# Reshaping a nanobody against a molybdopterin oxidoreductase

The surface this nanobody covers consists of one face of a helix, a short strand and a neighbouring loop, a mix of charged and hydrophobic side chains with exposed backbone. It belongs to a molybdopterin oxidoreductase from Eubacteriales, possibly a single domain of that protein. Every structure and binding outcome here is computed, not measured.

Target sequence: MKELICIVCPKGCHLKVDEENGCAVTGNGCPRGAEYGKNELLHPTRVLTSTVKVAGGLHRRLPVKTSAPIPKGMLFEAVRLLDEVRLEAPVKAGQVVVPNVLGTGADIVATRSMEKAR

Starting nanobody: QVQLQESGGGLVQAGGSLRLSCAASERLSSFKIMGWFRQGPGKEREFAAAIILSLGFPYYADSVKGRFTISRDNDKNTVYLQMNSLKPDDTAVYYCAARRNLGGRNWYRPEGMDYWGQGTQVTVSS

Folding the sequences together gives this model.
Amino acid sequence: MKELICIVCPKGCHLKVDEENGCAVTGNGCPRGAEYGKNELLHPTRVLTSTVKVAGGLHRRLPVKTSAPIPKGMLFEAVRLLDEVRLEAPVKAGQVVVPNVLGTGADIVATRSMEKAR
Amino acid sequence: QVQLQESGGGLVQAGGSLRLSCAASERLSSFKIMGWFRQGPGKEREFAAAIILSLGFPYYADSVKGRFTISRDNDKNTVYLQMNSLKPDDTAVYYCAARRNLGGRNWYRPEGMDYWGQGTQVTVSS
Repeated sequence: MKELICIVCPKGCHLKVDEENGCAVTGNGCPRGAEYGKNELLHPTRVLTSTVKVAGGLHRRLPVKTSAPIPKGMLFEAVRLLDEVRLEAPVKAGQVVVPNVLGTGADIVATRSMEKAR
Repeated sequence: QVQLQESGGGLVQAGGSLRLSCAASERLSSFKIMGWFRQGPGKEREFAAAIILSLGFPYYADSVKGRFTISRDNDKNTVYLQMNSLKPDDTAVYYCAARRNLGGRNWYRPEGMDYWGQGTQVTVSS
């Protein structure tokens, strides 16, 4: 039995999801809360934030994030992939660093600009 | 000088299969991404498939997904494109491409690749 807070409506229902009974949901105040509870257990997703190497910039690394949540089970592999990334300054905030990371449909994007070093 | 040499093209009937090979003059580990683009008659060169070499992770254009499989053999410095269930619309010159860096440029576009082979013709007859 796993407990979650529903975020699909203002009530913030305390959901109970029975993993061993077809992910049956109780505690929901609306039908969307039941669907949310099942989906969160079955397909958890997260926004990944990390850094990548930059050549020729004011700093050696640049912060990045996924443009949308990606499957939680892919976070480790995505981080390992980002260790291979090497950008060259200048970089603009919002610039796509890796498109369609690991086939997720989400991009890795820069969260900050970085100017070229003198 | 990096050289990429394609082979395996030819004439095949619709529904048939071909396997393309791209032999690199360097170890595959010196690249981050290798892949295949294709150019049909009167069309622009378009993305078909790519592989992130360190992970073996493949990407496919929607038009070939489920029919084409990209793979690699590090010992032979070769990337393969297995093409099944071929259609007349798959008729094109197929180009091998490679790139040394991961990130920064969009590898779904030809401009995102550093090195190119000379191409191999694939013709699918009805």

Numbering is sequential along each chain and follows no antibody scheme. All substitutions are in the nanobody, which meets the target through its CDR2 and CDR3 loops. Each variant is compared with the parent sequence, the best design so far, and replaces it only if predicted to bind better.

## Y59R

Problem: Is binding diminished in the Y59R variant?

Solution: Yes, predicted binding falls sharply. In CDR2, Tyr59 rests against target Asn100 and hydrogen-bonds to the backbone of target Asn100 and Leu102. With arginine, no reliable pose emerges. A flexible, charged chain probably cannot replace a rigid ring holding a hydroxyl in position.

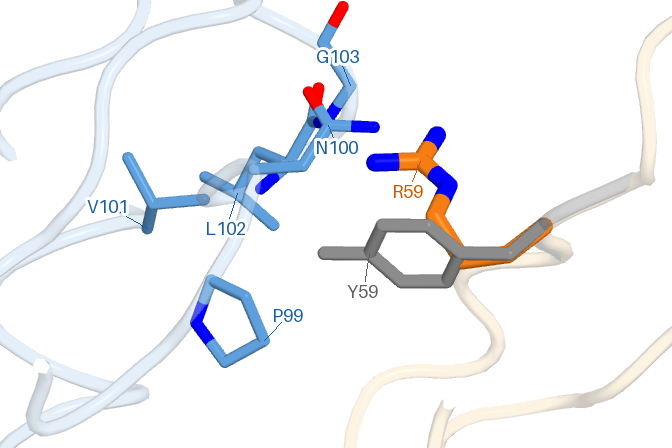
Y59R laid onto the parent's pose near target Asn100 and Leu102, with the old side chain gray, the new one orange and target residues blue. Throughout, dashed lines are the polar contacts of just the one model drawn; the discussion ignores those that don't recur across predictions.

## S54Q and F57M

Problem: Does the S54Q/F57M variant bind less well than the parent sequence?

Solution: Yes, far less well, by prediction. In CDR2, Ser54 hydrogen-bonds to target Glu84, while Phe57 lies against target Leu102 and Gly103. The variant's placement is uncertain. Methionine may cover that patch less well than a flat ring, but either substitution could be responsible.

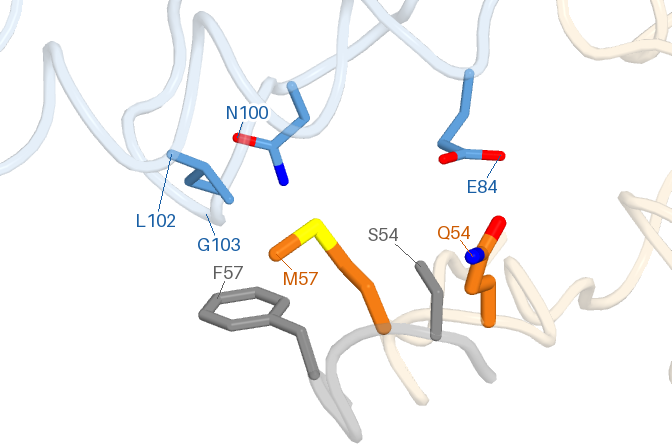
S54Q and F57M near target Glu84, Leu102 and Gly103.

## I52R and G104S

Problem: Suppose I52R and G104S were present. Would the nanobody become a poorer binder?

Solution: Yes, a much poorer one is predicted, with no dependable pose. Ile52 in CDR2 touches target Leu81, an unpromising partner for a charge. Gly104 in CDR3 makes a backbone-to-backbone hydrogen bond with target Val97, an approach that a side chain might hinder.

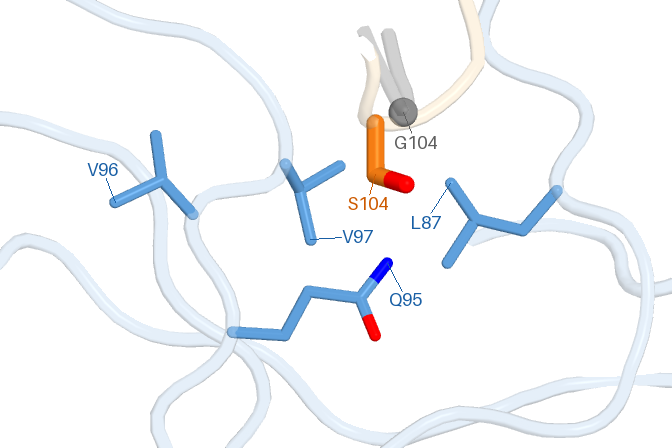
G104S laid onto the parent's pose near target Val96 and Val97.

## L55I and L102K

Problem: What would you expect from L55I with L102K?

Solution: Expect much weaker binding. Leu55 in CDR2 contacts target Leu81, and the nanobody's Leu102 in CDR3 nestles against target Leu81, Glu84 and Val85. The variant cannot be placed confidently. Lysine's charge may suit that largely hydrophobic spot poorly, though isoleucine's different branching could also matter.

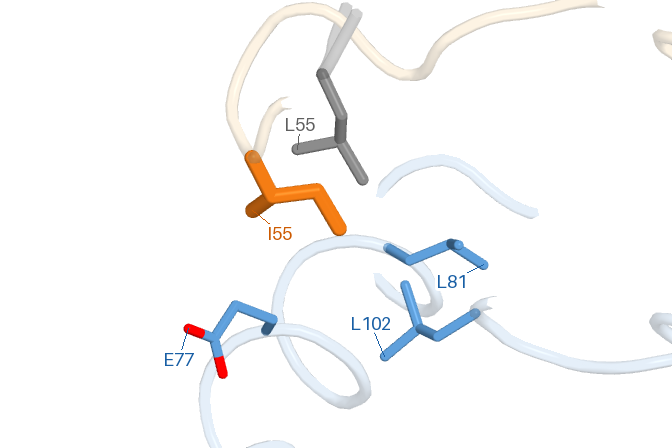
L55I near target Glu77, Leu81 and Leu102.

## L55R, G56A and N101E

Problem: Is binding diminished in the L55R/G56A/N101E variant?

Solution: No, predicted binding is enhanced, and this becomes the parent sequence. Like the leucine it replaces, Arg55 leans on target Leu81. It adds a salt bridge to target Glu84 and both packs against target Arg80 and hydrogen-bonds to its backbone, despite their like charges.

Position 56 makes no lasting contact before or after, and the new Glu101 only grazes target Arg86. Arginine is the likeliest contributor, since its stem and tip suit a helix that is both greasy and acidic, but it is not tested alone.

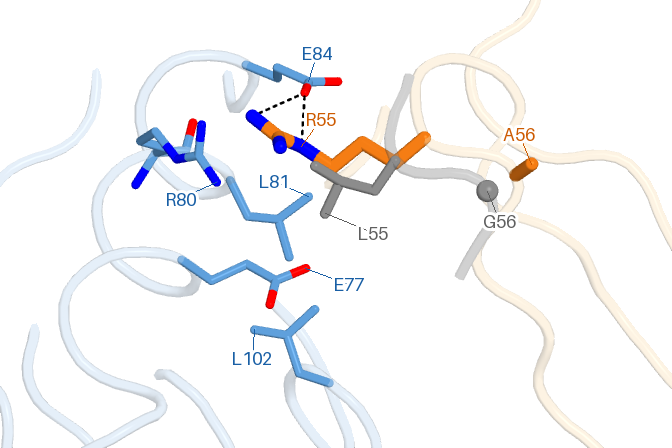
L55R and G56A near target Arg80, Leu81 and Glu84.

## I52L and Y108F

Problem: Does the I52L/Y108F variant bind less well than the parent sequence?

Solution: No, it is predicted to bind better, and both substitutions carry forward. Leu52 keeps the contact with target Leu81. In CDR3, Phe108 stays on target Pro99 but gives up tyrosine's packing and hydrogen bond with target Asn100, so that bond appears dispensable.

Elsewhere, the nanobody's Arg105 settles against target Val96. Its Arg55 stops packing on target Arg80 and Leu81 and now pairs with target Glu77. These shifts do not single out a cause for the gain.

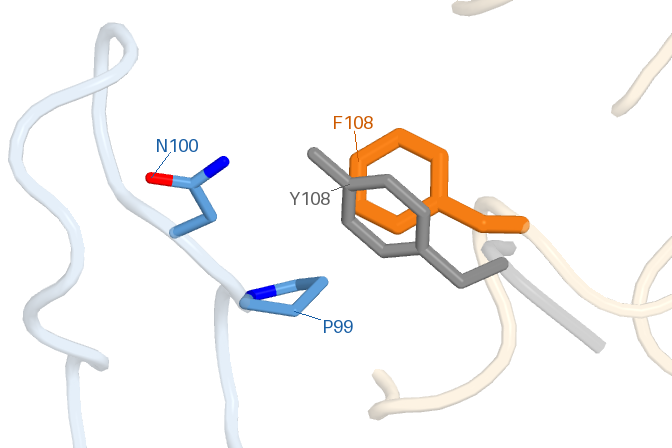
Y108F beside target Pro99 and Asn100.

## L52Q and Y59F

Problem: Suppose L52Q and Y59F were present. Would this be a poorer binder?

Solution: Yes, a far poorer one in the prediction, without a trustworthy pose. Glutamine brings a polar amide to the position facing target Leu81. Phenylalanine keeps Tyr59's ring but lacks the hydroxyl for bonding to the target backbone. Either could be costly.

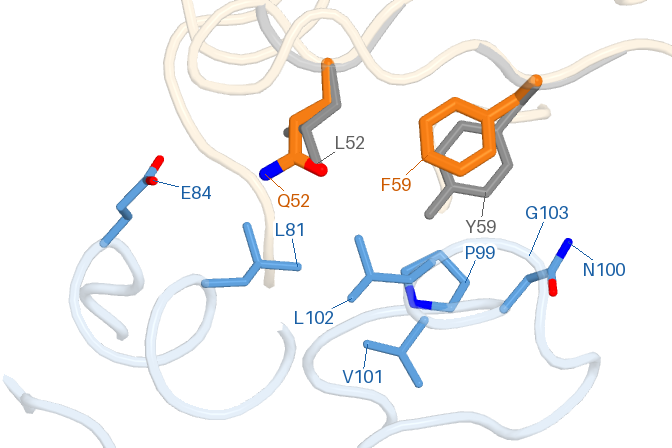
L52Q and Y59F laid onto the parent's pose near target Leu81, Asn100 and Leu102.

## Y59A and R105L

Problem: What would you expect if Y59A and R105L were applied?

Solution: Expect a steep drop in binding. The pose is unresolved. Alanine removes both the ring and the hydroxyl that meet target Asn100, while leucine shortens the side chain lying on target Val96. Given Y59R, losing tyrosine could be explanation enough.

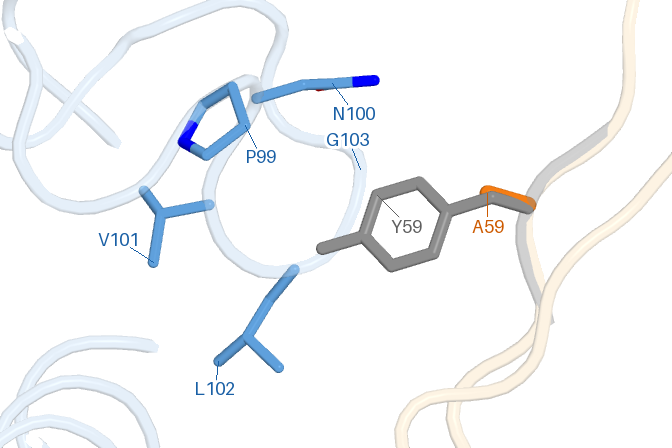
Y59A laid onto the parent's pose near target Asn100 and Leu102.

## R55L, L102F and R105G

Problem: Is binding diminished in the R55L/L102F/R105G variant?

Solution: Yes, predicted binding is greatly diminished. Leu55 loses the salt bridge to target Glu77 and finds no steady partner. Gly105 leaves target Val96 and merely brushes target Pro99. Phe102 keeps target Leu81 and Val85 but trades Glu84 for Val98. The nanobody's Tyr59, Asn106 and Phe108 gain packing along the target loop, which apparently fails to compensate.

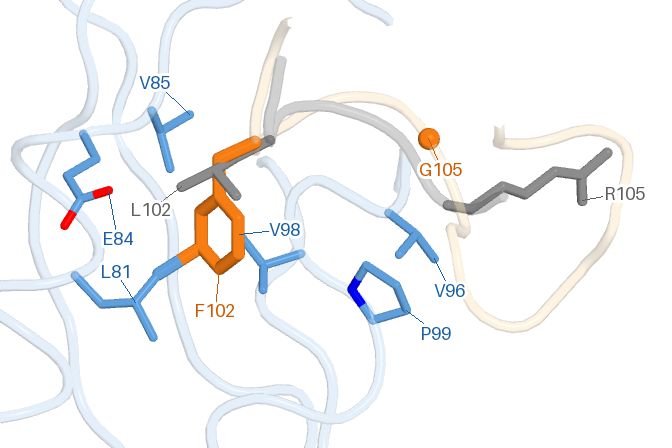
L102F and R105G near target Leu81, Val85, Val96 and Val98.

## Y59F and E101L

Problem: Does the Y59F/E101L variant bind less well than the parent sequence?

Solution: Yes, modelled binding is far weaker and the pose uncertain. Glu101 only skims target Arg86, whereas Tyr59 bonds to the target backbone. Suspicion therefore falls on the missing hydroxyl, although Y59F is not isolated.

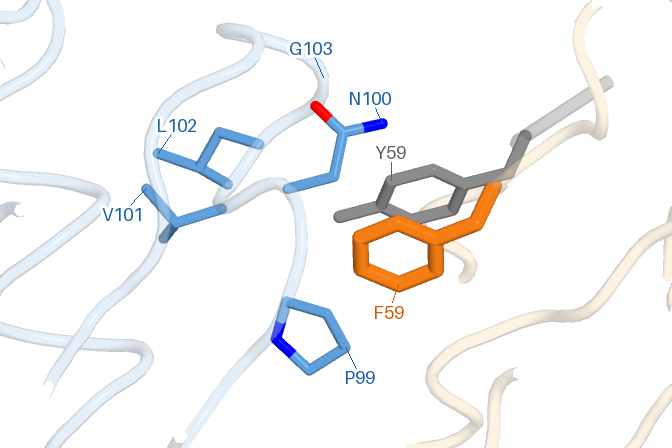
Y59F near target Asn100 and Leu102.

## F57S, R105G and F108T

Problem: Suppose F57S, R105G and F108T were present. Would binding suffer?

Solution: Yes, severely, according to the prediction, and no convincing pose remains. The original side chains cover target Leu102 and Gly103, Val96, and Pro99, respectively. All three replacements are smaller, probably stripping away too much packing surface at once.

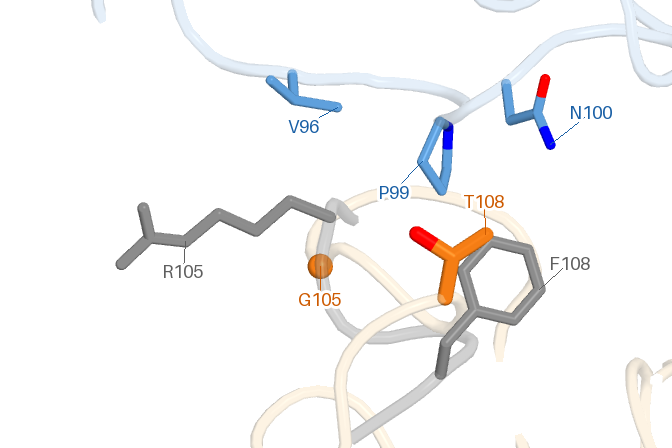
R105G and F108T near target Val96, Pro99 and Asn100.

## L52S, G104A and R105H

Problem: What would you expect from L52S, G104A and R105H together?

Solution: Expect much weaker binding, with the nanobody's position in doubt. Serine offers target Leu81 little hydrophobic surface, alanine may disturb the backbone pairing with target Val97, and histidine has less reach than the arginine on target Val96. Their effects cannot be separated.

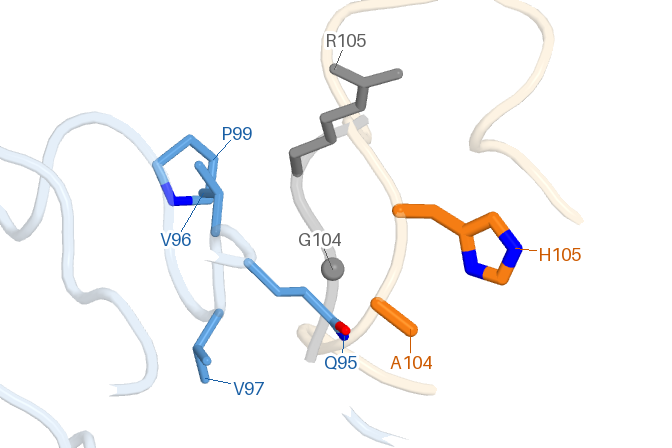
G104A and R105H laid onto the parent's pose near target Val96 and Val97.

## R55L, R105G and W107F

Problem: Is binding diminished in the R55L/R105G/W107F variant?

Solution: Yes, predicted binding is weaker. Leu55 touches target Glu77 but cannot form a salt bridge, and Gly105 again abandons target Val96. In CDR3, Trp107 spans target Val98 and Pro99, while the smaller Phe107 reaches only Pro99. The nanobody's Leu102 shifts from target Glu84 to Val98, and its Phe108 picks up target Asn100.

The setback is milder than for R55L/L102F/R105G, suggesting that, in this background, phenylalanine is better tolerated at 107 than at 102.

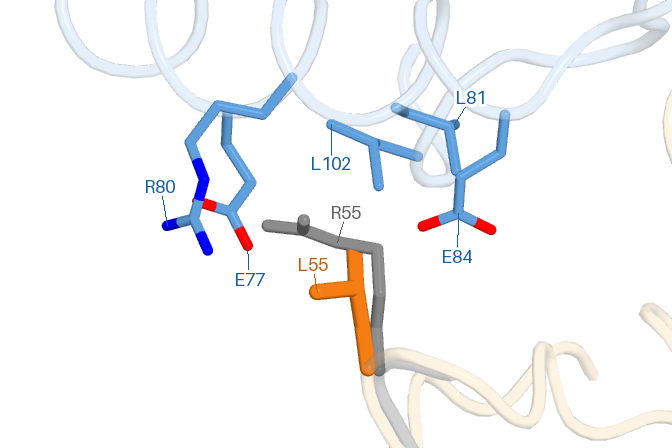
R55L near target Glu77, Arg80 and Leu81.

## R109E

Problem: Does the R109E variant bind less well than the parent sequence?

Solution: Yes, it is predicted to bind far less well. Neither side chain at this CDR3 position steadily touches the target, so direct contacts offer no explanation. Reversing the charge may reshape the loop: the nanobody's Leu102 leaves target Glu84 and its Arg105 leaves target Val96, while its Asn106 and Phe108 gain target Pro99 and Asn100, respectively.

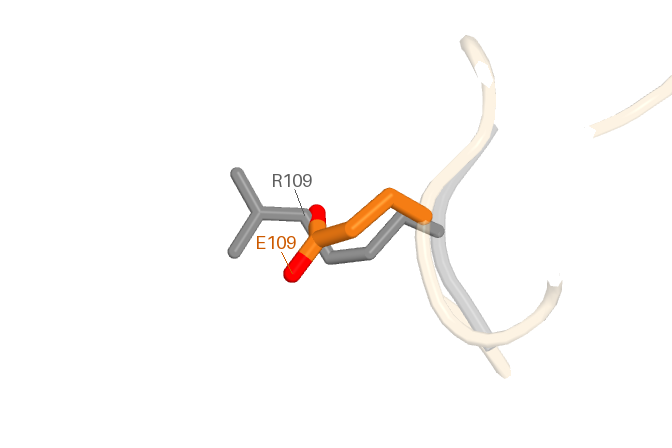
R109E, with no target residue close enough to be drawn.

## S54A, R55L and G104S

Problem: Suppose S54A, R55L and G104S were present. Would this be a poorer binder?

Solution: Yes, a much poorer one is predicted, with no secure placement. The first two substitutions remove the groups that bond to target Glu84 and Glu77. The third adds a side chain where the backbone meets target Val97. Any of them could contribute.

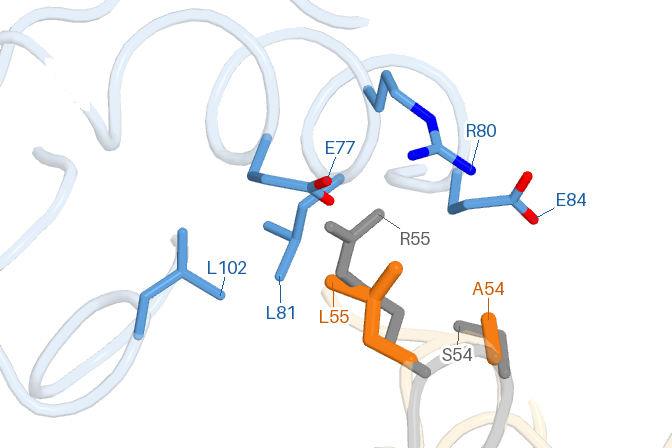
S54A and R55L near target Glu77, Leu81 and Glu84.

## S54N and R55N

Problem: What would you expect if S54N and R55N were applied?

Solution: Expect binding to weaken greatly. No reliable pose is found. Asparagine can hydrogen-bond, but it lacks the length and charge with which Arg55 pairs with target Glu77. It may also fail to reproduce Ser54's bond to target Glu84.

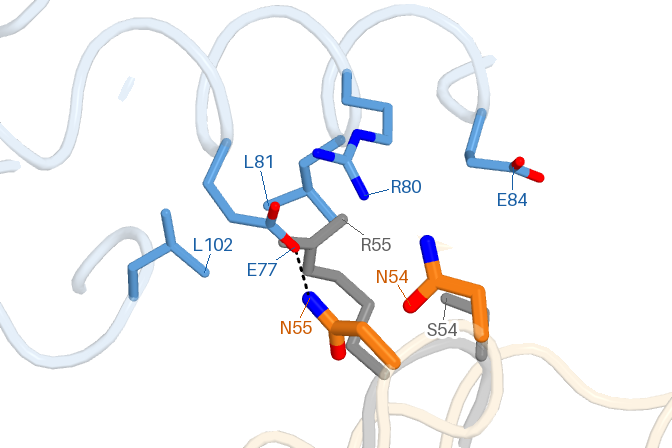
S54N and R55N near target Glu77, Arg80 and Glu84.

## S54K

Problem: Is binding diminished in the S54K variant?

Solution: No, predicted binding improves, and S54K joins the parent sequence. Serine's hydrogen bond to target Glu84 disappears, and lysine makes only glancing contact there. The nanobody's Arg55 regains its packing on target Arg80 and Leu81, while its Phe57 loses target Gly103. The benefit may come from positive charge near the helix's glutamates or from a better-seated Arg55.

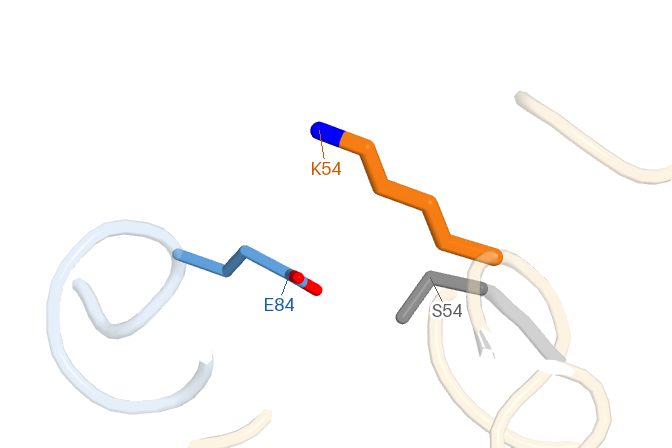
S54K beside target Glu84.

## A56D and F57S

Problem: Does the A56D/F57S variant bind less well than the parent sequence?

Solution: Yes, far less well by prediction, and its pose is undetermined. Ala56 has no steady target contact, but aspartate adds negative charge to a loop facing glutamates. Serine removes the ring that covers target Leu102. Both are plausible causes.

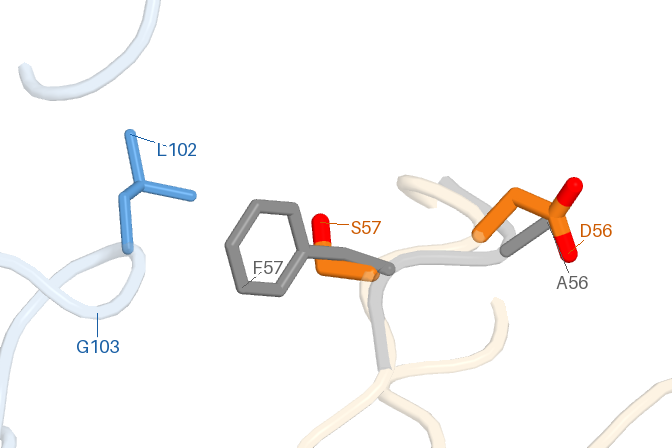
A56D and F57S laid onto the parent's pose near target Leu102 and Gly103.

## The resulting nanobody

The best design carries I52L, S54K, L55R, G56A, N101E and Y108F. It is predicted to bind far better than the starting nanobody, with a confidently modelled interface.

Final sequence: QVQLQESGGGLVQAGGSLRLSCAASERLSSFKIMGWFRQGPGKEREFAAAILLKRAFPYYADSVKGRFTISRDNDKNTVYLQMNSLKPDDTAVYYCAARRELGGRNWFRPEGMDYWGQGTQVTVSS

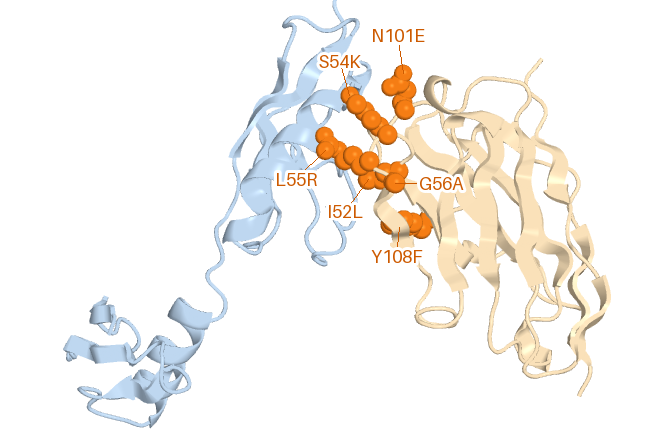
The whole final complex, with the target pale blue, the nanobody pale orange and side chains that differ from the start as orange spheres.

## What this target wants from a binder

Along the helix, the predictions favor hydrophobic packing bordered by positive charge. Nanobody leucines at 52 and 102 share target Leu81, and the latter also covers target Glu84 and Val85. Nanobody Arg55 forms salt bridges with target Glu77 and Glu84, and lysine is preferred to serine next door at 54.

Along the target loop, they favor rings and backbone hydrogen bonds. Nanobody Tyr59 bonds to the backbone of target Asn100 and Leu102, and nanobody Gly104 to that of target Val97. The nanobody's Phe57 covers target Leu102, its Trp107 and Phe108 gather around target Pro99, and its Arg105 lies on target Val96.

The clearest changes to avoid are Y59R and R109E, each heavily penalized in the predictions on its own. Evidence from combined substitutions also argues, less firmly, against other replacements of Tyr59, polar residues at 52, lysine or phenylalanine at 102, any side chain at 104, loss of the arginines at 55 and 105, and small residues in place of the aromatic rings.